# Reading a minibinder's interface with a Prevotella OmpH protein

The surface this binder covers is a helical stretch of an OmpH family outer membrane protein from Prevotella, where aromatic and aliphatic side chains lie among glutamines and charged residues. The binder, a 63-residue miniprotein, lays two helices against it. Every structure and outcome here comes from computational prediction, and none from measurement.

Target sequence: MKKLFLILSVALFALNGTAQNSETATPYPPAASVNAPTLKFGYFSYDEAMKSSSDYALAQRSLKDLRAKYDAEMKRVEDEFNKKYEDFLDGQRSFAPSILKKRQSELQELIEKNMAFKKEAQDLLKQAEKEALAPIKRKVKLAAAKIGQRRGYAFILNLDGDALPYVDSTMGEDITEAVKAELQ

Starting binder: MEEEDDDDDRKEVQSQLAKRLVIFLMSSGDKEDVKKRLKRLLEKYGDILDPEVVEEIREFLSQ

A model of the two together, with the target as the first chain:
């Protein structure tokens, strides 16, 4: 494409007739006016933008409180089982055989119940985090899109992780602070 | 015939319960508390626990 532009510039000289010297000031405009492509893009840290929001702080406080409640209940359940198991070990030689068998079965049922509760708590906490952060992720996405529309970007890239080993800061724009301001 | 073979059945059931307990405790998120509980179990009951379970606990405590 660069060659075709140079050809067109020379053609303008041909239209001006036979005088050669003043037209060597030449409408070759323009290696200088054929600048780098105007593809504009933004980039930012999605995580940094999310973490700047008061909604994120509230969500994290709520998730921390919920986790603390489940951690406290799990510790109570562990303490209860350990005490019952030690009482069983202390008394096992003195129990009648049918009582011993009943006590062993009760401990087996209790530990299975406690393991199931632990798994259920872990799954619930994972889901609660996903649900709490999802609306915040959507707000960040919309804020970034709004900035990109206003600034004429072709796309906006996320700096988090290893997907972008290099970004040229003169060709792309870091919009992290703009996204943070938009989340207000 | 001696009656000690009936005691072997009791020991095997107790061994299975101890293995389940160790798995349950090792899955706890509070690793310091788990180590304290397992040390107490060994100190007080190590002579009546299945040797395989005792070795598993000792291996965990060395980490």
């Amino acid at each position: 494409m660069k060659k075709l532009f140079l050809i067109l510039s020379v053609a303008l000289f041909a239209l001006n007739g036979t005088a050669q010297n003043s037209e060597t000031a030449t409408p070759y405009p323009p290696a200088a006016s054929v600048n780098a492509p105007t593809l504009k893009f933004g980039y930012f840290s999605y995580d940094e933008a999310m973490k700047s929001s008061s909604d994120y702080a509230l969500a994290q406080r709520s998730l921390k409180d919920l986790r603390a409640k489940y951690d406290a209940e799990m510790k109570r359940v562990e303490d209860e089982f350990n005490k019952k198991y030690e009482d069983f070990l202390d008394g096992q030689r003195s129990f009648a055989p049918s009582i011993l068998k009943k006590r062993q079965s009760e401990l087996q049922e209790l530990i299975e119940k406690n393991m199931a509760f632990k798994k259920e708590a872990q799954d619930l906490l994972k889901q609660a985090e996903k649900e709490a952060l999802a609306p915040i992720k959507r707000k960040v996405k919309l804020a970034a899109a709004k900035i990109g529309q206003r600034r004429g970007y072709a796309f906006i890239l996320n700096l988090d992780g290893d997907a972008l080993p290099y970004v040229d800061s003169t060709m792309g724009e870091d919009i992290t602070e703009a996204v943070k301001a938009e989340l207000q | 015939m001696e009656e000690e073979d009936d005691d072997d059945d009791r020991k095997e059931v107790q061994s299975q319960l101890a293995k389940r307990l160790v798995i349950f405790l090792m899955s706890s998120g509070d690793k310091e508390d788990v180590k304290k509980r397992l040390k107490r179990l060994l100190e007080k009951y190590g002579d009546i626990l299945d040797p395989e379970v005792v070795e598993e606990i000792r291996e965990f405590l060395s980490q």

Each step alters the working design, meaning the best binder so far, and is compared with it. All changes are to the binder.

## F24→S/L25→F/D33→E

What would you expect if F24→S/L25→F/D33→E were applied to the binder?

Expect weaker binding, according to the prediction. The starting binder remains the working design.

On the binder's first helix, F24 rests against the target's M74, E78, I111, N114 and M115, while L25 only grazes the target's N82. On the second helix, D33 forms a salt bridge with the target's K75 but also sits near the like charge of E78. The variant cannot be placed on the target with confidence. Trading a broad ring for a small polar serine is a plausible cause, though the three changes cannot be separated here.

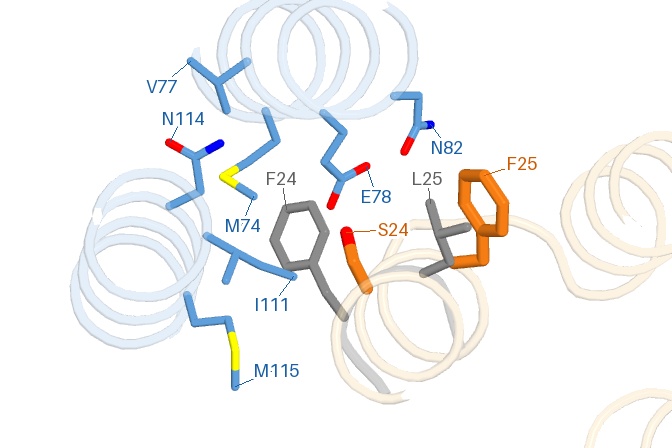
The F24→S/L25→F changes, with old side chains in gray, new ones in orange, and target residues including M74, N82, I111 and M115 in blue. These views use one predicted model apiece and draw its polar contacts as dashes; a bond that most other predictions lack is treated as absent in the text.

## F24→V

True or false: relative to the working design, F24→V would favor binding.

False; it is predicted to disfavor binding, so F24 stays.

This step isolates the position, and again no reliable complex emerges. Valine is hydrophobic, but it is short and branches close to the backbone. It probably cannot span the patch that phenylalanine covers between the target's M74, I111 and M115, which suggests that size and shape matter here alongside hydrophobicity.

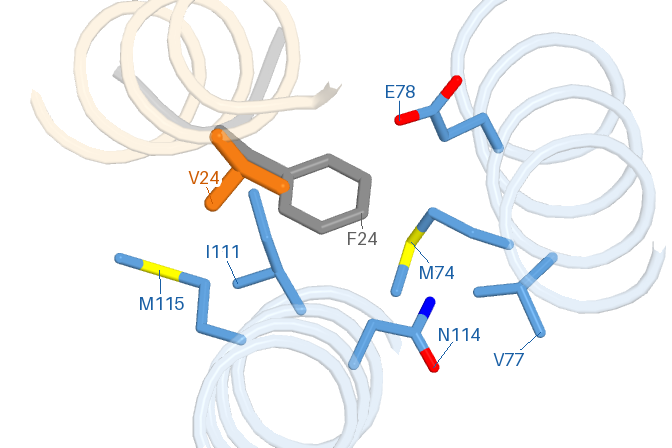
F24→V, with the variant laid onto the earlier design's pose beside the target's M74, E78, I111 and M115.

## R20→K

What happens to affinity for the target when R20→K is introduced?

Predicted affinity rises sharply, and this variant becomes the working design.

R20, on the first helix, lies against the target's I111 and M115 and forms a salt bridge with E112. Lysine keeps the salt bridge and the I111 contact, but in this model it no longer touches M115, and the binder's R37 loses its packing against the target's N82. Lysine's slimmer tip may fit the site more easily than arginine's flat guanidinium group, but the contacts do not account for so large a gain.

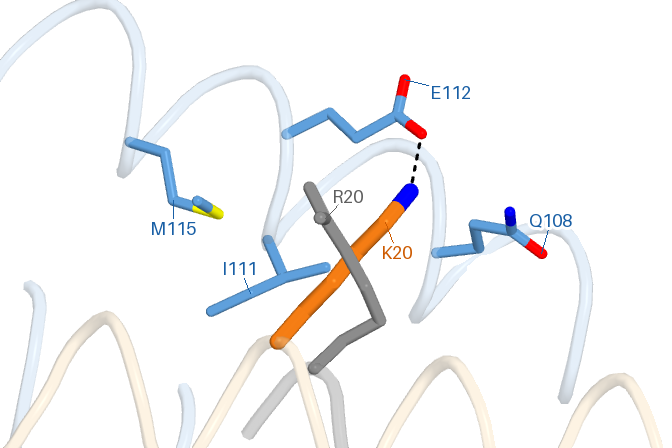
R20→K near the target's Q108, I111, E112 and M115.

## K20→G

Good or bad for binding: K20→G?

Very bad, in the prediction. The working design keeps K20.

Glycine has neither a hydrocarbon chain to lay on the target's I111 nor a positive charge to pair with E112, and it tends to destabilize helices. Any of these could explain why the model finds no dependable binding position. Arginine and lysine both offer a long chain with a charged end, which appears to suit this site.

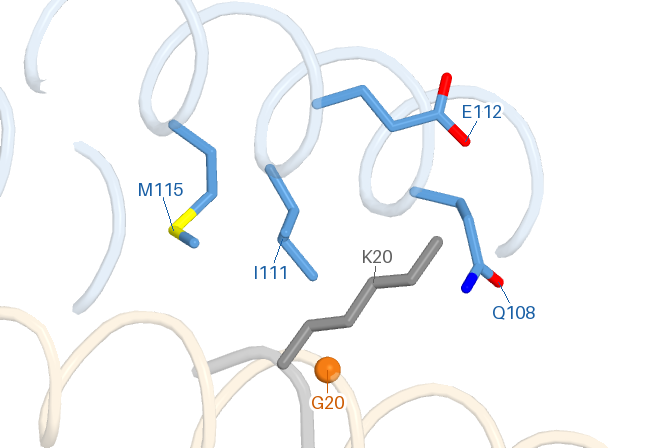
K20→G with the target's Q108, I111, E112 and M115.

## I48→T

Predict the effect of I48→T on complex formation.

Complex formation is predicted to be disfavored, and the change is dropped.

I48 sits in the loop after the binder's second helix, where it leans on the target's L89. Threonine makes no consistent contact with the target. Being shorter, it probably fails to reach the leucine, leaving this edge of the interface less well held.

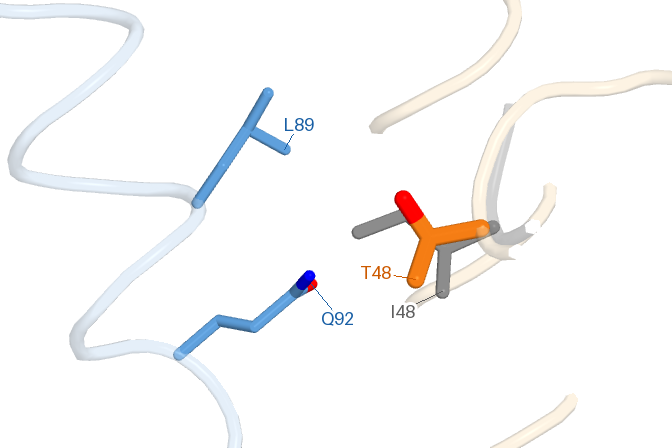
I48→T beside the target's L89 and Q92.

## R10→Q/F24→L/Y45→L

What would you expect from applying R10→Q/F24→L/Y45→L?

Expect much weaker binding in the model. None of these changes is kept.

In the working design, the binder's R10 touches the target's L100 and has a backbone hydrogen bond with Q104. F24 covers its usual patch and also engages the target's K118. Y45, on the second helix, lies across the target's E86, L89 and D90, hydrogen bonding to D90 and to the backbone of E86.

The variant has no trustworthy pose. Leucine lacks the flat face of either ring and cannot replace tyrosine's hydroxyl, so both aromatic losses are suspects, though no single change can be blamed.

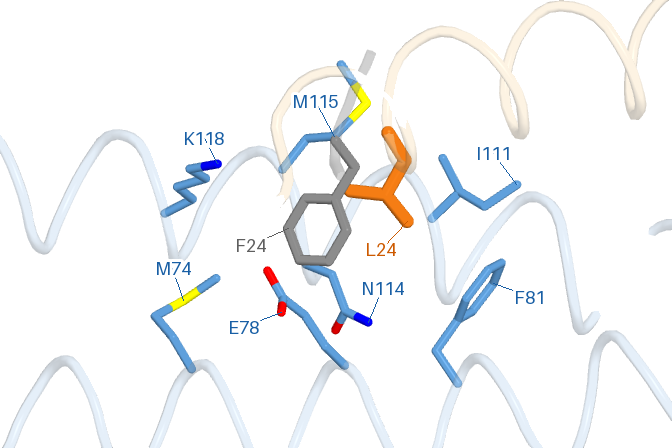
F24→L among target residues including M74, F81, I111, M115 and K118.

## I48→V

True or false: I48→V would favor binding over the working design.

False; it is predicted to disfavor binding strongly. I48 stays.

Valine is only one carbon smaller than isoleucine, yet the model can no longer settle on a bound arrangement. Like threonine, it may be too short to pack well on the target's L89. The contacts do not explain why this hydrophobic replacement costs so much more than the polar one.

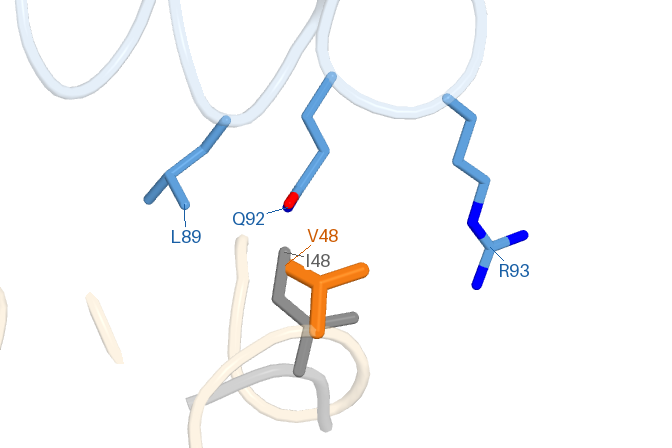
I48→V near the target's L89, Q92 and R93.

## L41→Q/K44→N/I48→N

What happens to affinity when L41→Q/K44→N/I48→N is introduced?

Predicted affinity falls steeply, so the working design is unchanged.

On the binder's second helix, L41 rests on the target's Y85, and K44 just brushes the target's E86 and D90. In the following loop, I48 meets the target's L89. The changes put polar amides in place of two hydrophobic side chains and remove a positive charge near acidic residues, and no convincing complex results. This agrees with the earlier sensitivity of position 48, but the other two changes may contribute.

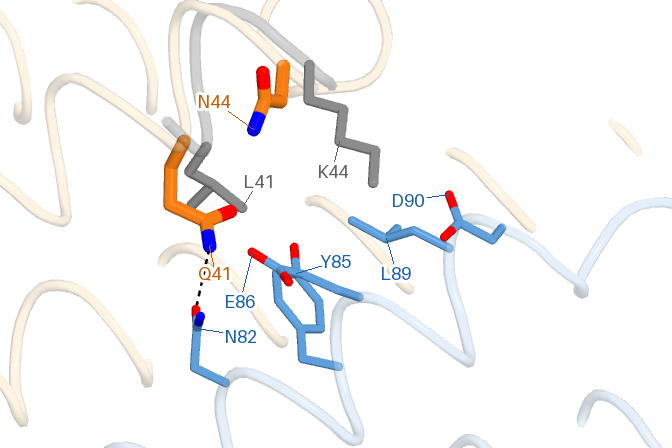
L41→Q/K44→N facing the target's N82, Y85, E86, L89 and D90.

## L21→H

Good or bad for binding: L21→H?

Good, by the prediction, and H21 joins the working design.

L21, on the first helix, sits against the target's F81 and Y85. Histidine preserves that packing and adds a hydrogen bond to the target's N82. Elsewhere, the binder's V13 gains contact with the target's Q108, and the binder's Q14 with the target's F88. A ring bearing polar nitrogens seems well matched to a site where aromatic side chains border an amide.

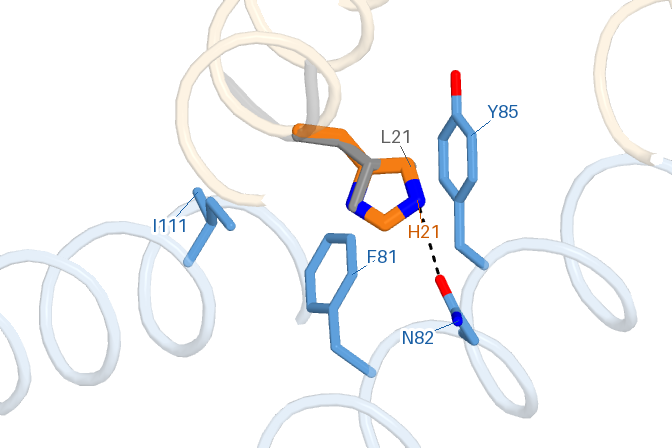
L21→H with the target's F81, N82, Y85 and I111.

## D6→F/R10→A/Q14→N

Predict the effect of D6→F/R10→A/Q14→N on complex formation.

Complex formation is predicted to be favored, and all three changes are carried forward.

D6, in the binder's opening loop, has no lasting contact, whereas F6 nestles against the target's Q92, R93 and L100. On the first helix, A10 gives up arginine's contact with L100 and has a backbone hydrogen bond with the target's Q104. N14 retains glutamine's hydrogen bonds to the target's Q92 and Q104 but loses the packing on F88.

Farther away, the binder's S28 gains a hydrogen bond to the target's E78, and the binder's D30 a salt bridge with the target's K75. The new ring may take over L100 as the arginine makes way, but the credit belongs to the set.

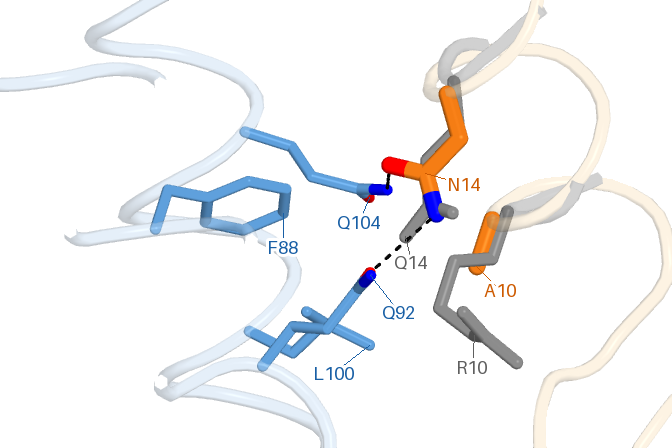
Q14→N/R10→A near the target's F88, Q92, L100 and Q104.

## E3→L

What would you expect if E3→L were applied?

Expect roughly unchanged binding in the model. The working design keeps E3.

Neither glutamate nor leucine holds a contact with the target from this spot in the opening loop. The binder's F6 loses its packing on the target's R93, with little apparent cost. A hydrophobic side chain presumably adds little when it has nothing to lie against.

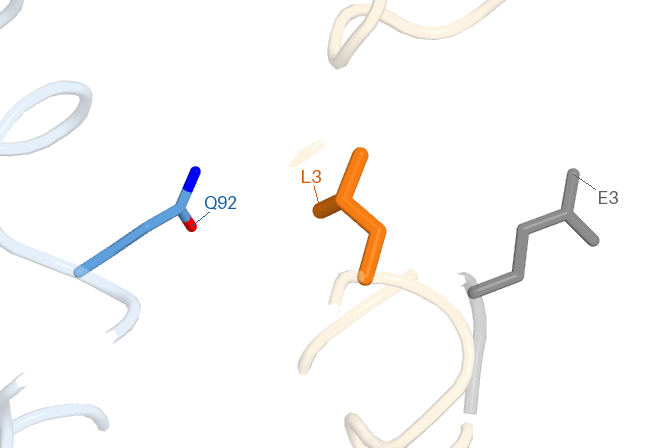
E3→L with the target's Q92.

## V13→R/L17→I/S27→G

True or false: V13→R/L17→I/S27→G would favor binding over the working design.

False; predicted binding is about the same, and the set is not adopted.

All three positions are on the first helix. V13 touches the target's Q104 and Q108, while R13 packs against K101 and Q104 and hydrogen bonds to Q104, at the price of nearing K101's positive charge. I17 keeps leucine's contacts with the target's L107 and Q108 and adds Y85 and Q104. G27 loses serine's hydrogen bond to the target's K118, only skimming K118 and Q122.

The binder's L41 also regains the target's Y85, while the binder's H21 and D30 lose their contacts with the target's N82 and K75, respectively. Gains and losses may cancel, so the individual changes are not necessarily neutral.

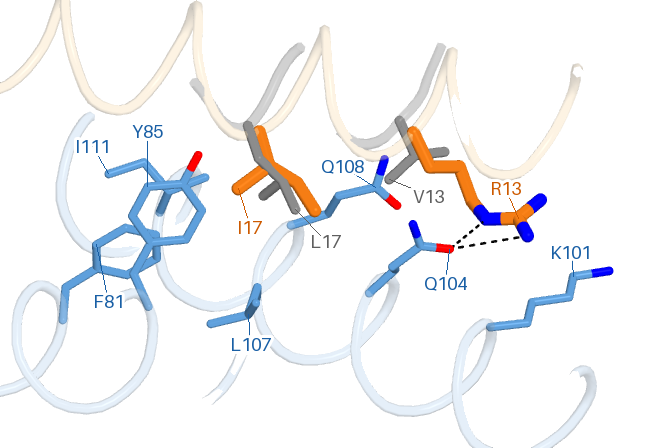
L17→I/V13→R among target residues including Y85, K101, Q104, L107 and Q108.

## R37→K

What happens to affinity when R37→K is introduced?

Predicted affinity holds steady, and R37 stays.

From the second helix, either side chain forms a salt bridge with the target's D79 while sitting near the like-charged K75. Lysine adds packing on the target's N82, and the binder's L41 meets the target's Y85. However, the binder's D33 nears the target's acidic D79, and the binder's D30 and K44 lose salt bridges with the target's K75 and E86. Either positive residue seems adequate here, so the benefit of lysine at position 20 is no general rule.

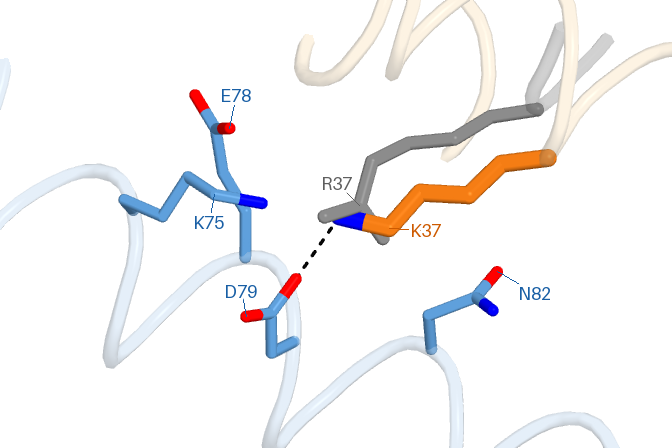
R37→K beside the target's K75, E78, D79 and N82.

## D8→P

Good or bad for binding: D8→P?

Neither, as far as the prediction can tell, and the change is set aside.

Position 8 makes no persistent target contact with either residue. Proline often disrupts helices but is more easily accommodated at their beginnings, which may explain its tolerance here at the start of the first helix. The salt bridge from the binder's D30 to the target's K75 again disappears, suggesting that it contributes little.

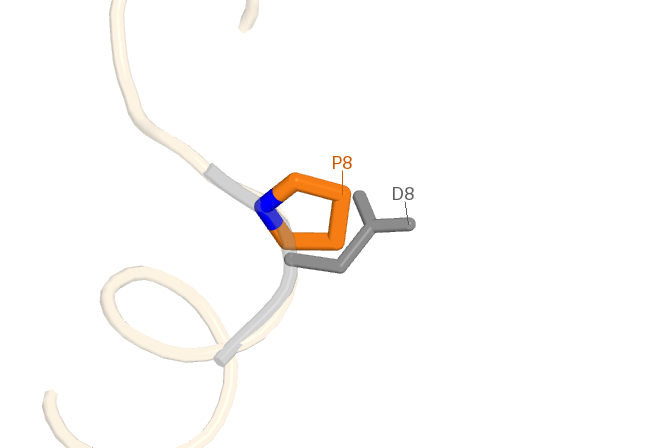
D8→P, with no target residue close enough to be drawn.

## M1→Q

Predict the effect of M1→Q on complex formation.

Complex formation is predicted to be essentially unaffected, so M1 remains.

The binder's first residue has no stable hold on the target as either methionine or glutamine. Its chemistry probably matters little to the interface.

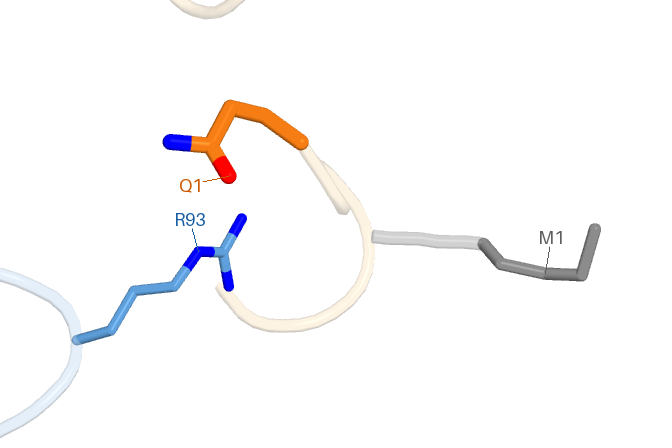
M1→Q near the target's R93, with the old binder laid onto the new pose.

## The resulting design

The best design overall carries D6→F/R10→A/Q14→N/R20→K/L21→H. It is predicted to bind far better than the starting binder, and its interface is modelled with confidence.

Final binder: MEEEDFDDDAKEVNSQLAKKHVIFLMSSGDKEDVKKRLKRLLEKYGDILDPEVVEEIREFLSQ

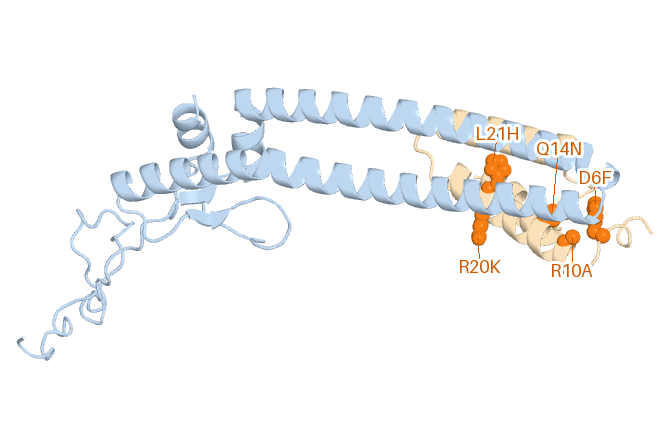
The whole final complex, with the target in pale blue, the binder in pale orange, and side chains that differ from the start as orange spheres.

## What this target wants

On the binder's first helix, the predictions favor phenylalanine at 24 over the target's M74, I111 and M115, and lysine at 20 across the target's I111 and E112. At 21 they favor histidine, whose polar ring meets the target's F81, N82 and Y85. F6, A10 and N14 are favored as a group around the target's Q92, L100 and Q104.

On the other side of the interface, they favor isoleucine at binder position 48 against the target's L89. The binder's Y45 packs and hydrogen bonds around the target's E86 and D90, though it is never changed alone. Positive side chains at binder positions 37, 40 and 44 complement the target's D79 and E86, with arginine or lysine serving at 37.

The predictions argue against smaller side chains at binder positions 24 and 48, even hydrophobic ones, and against glycine at 20. The changes tried at 1, 3 and 8, which have no firm contact with the target, offer no predicted gain.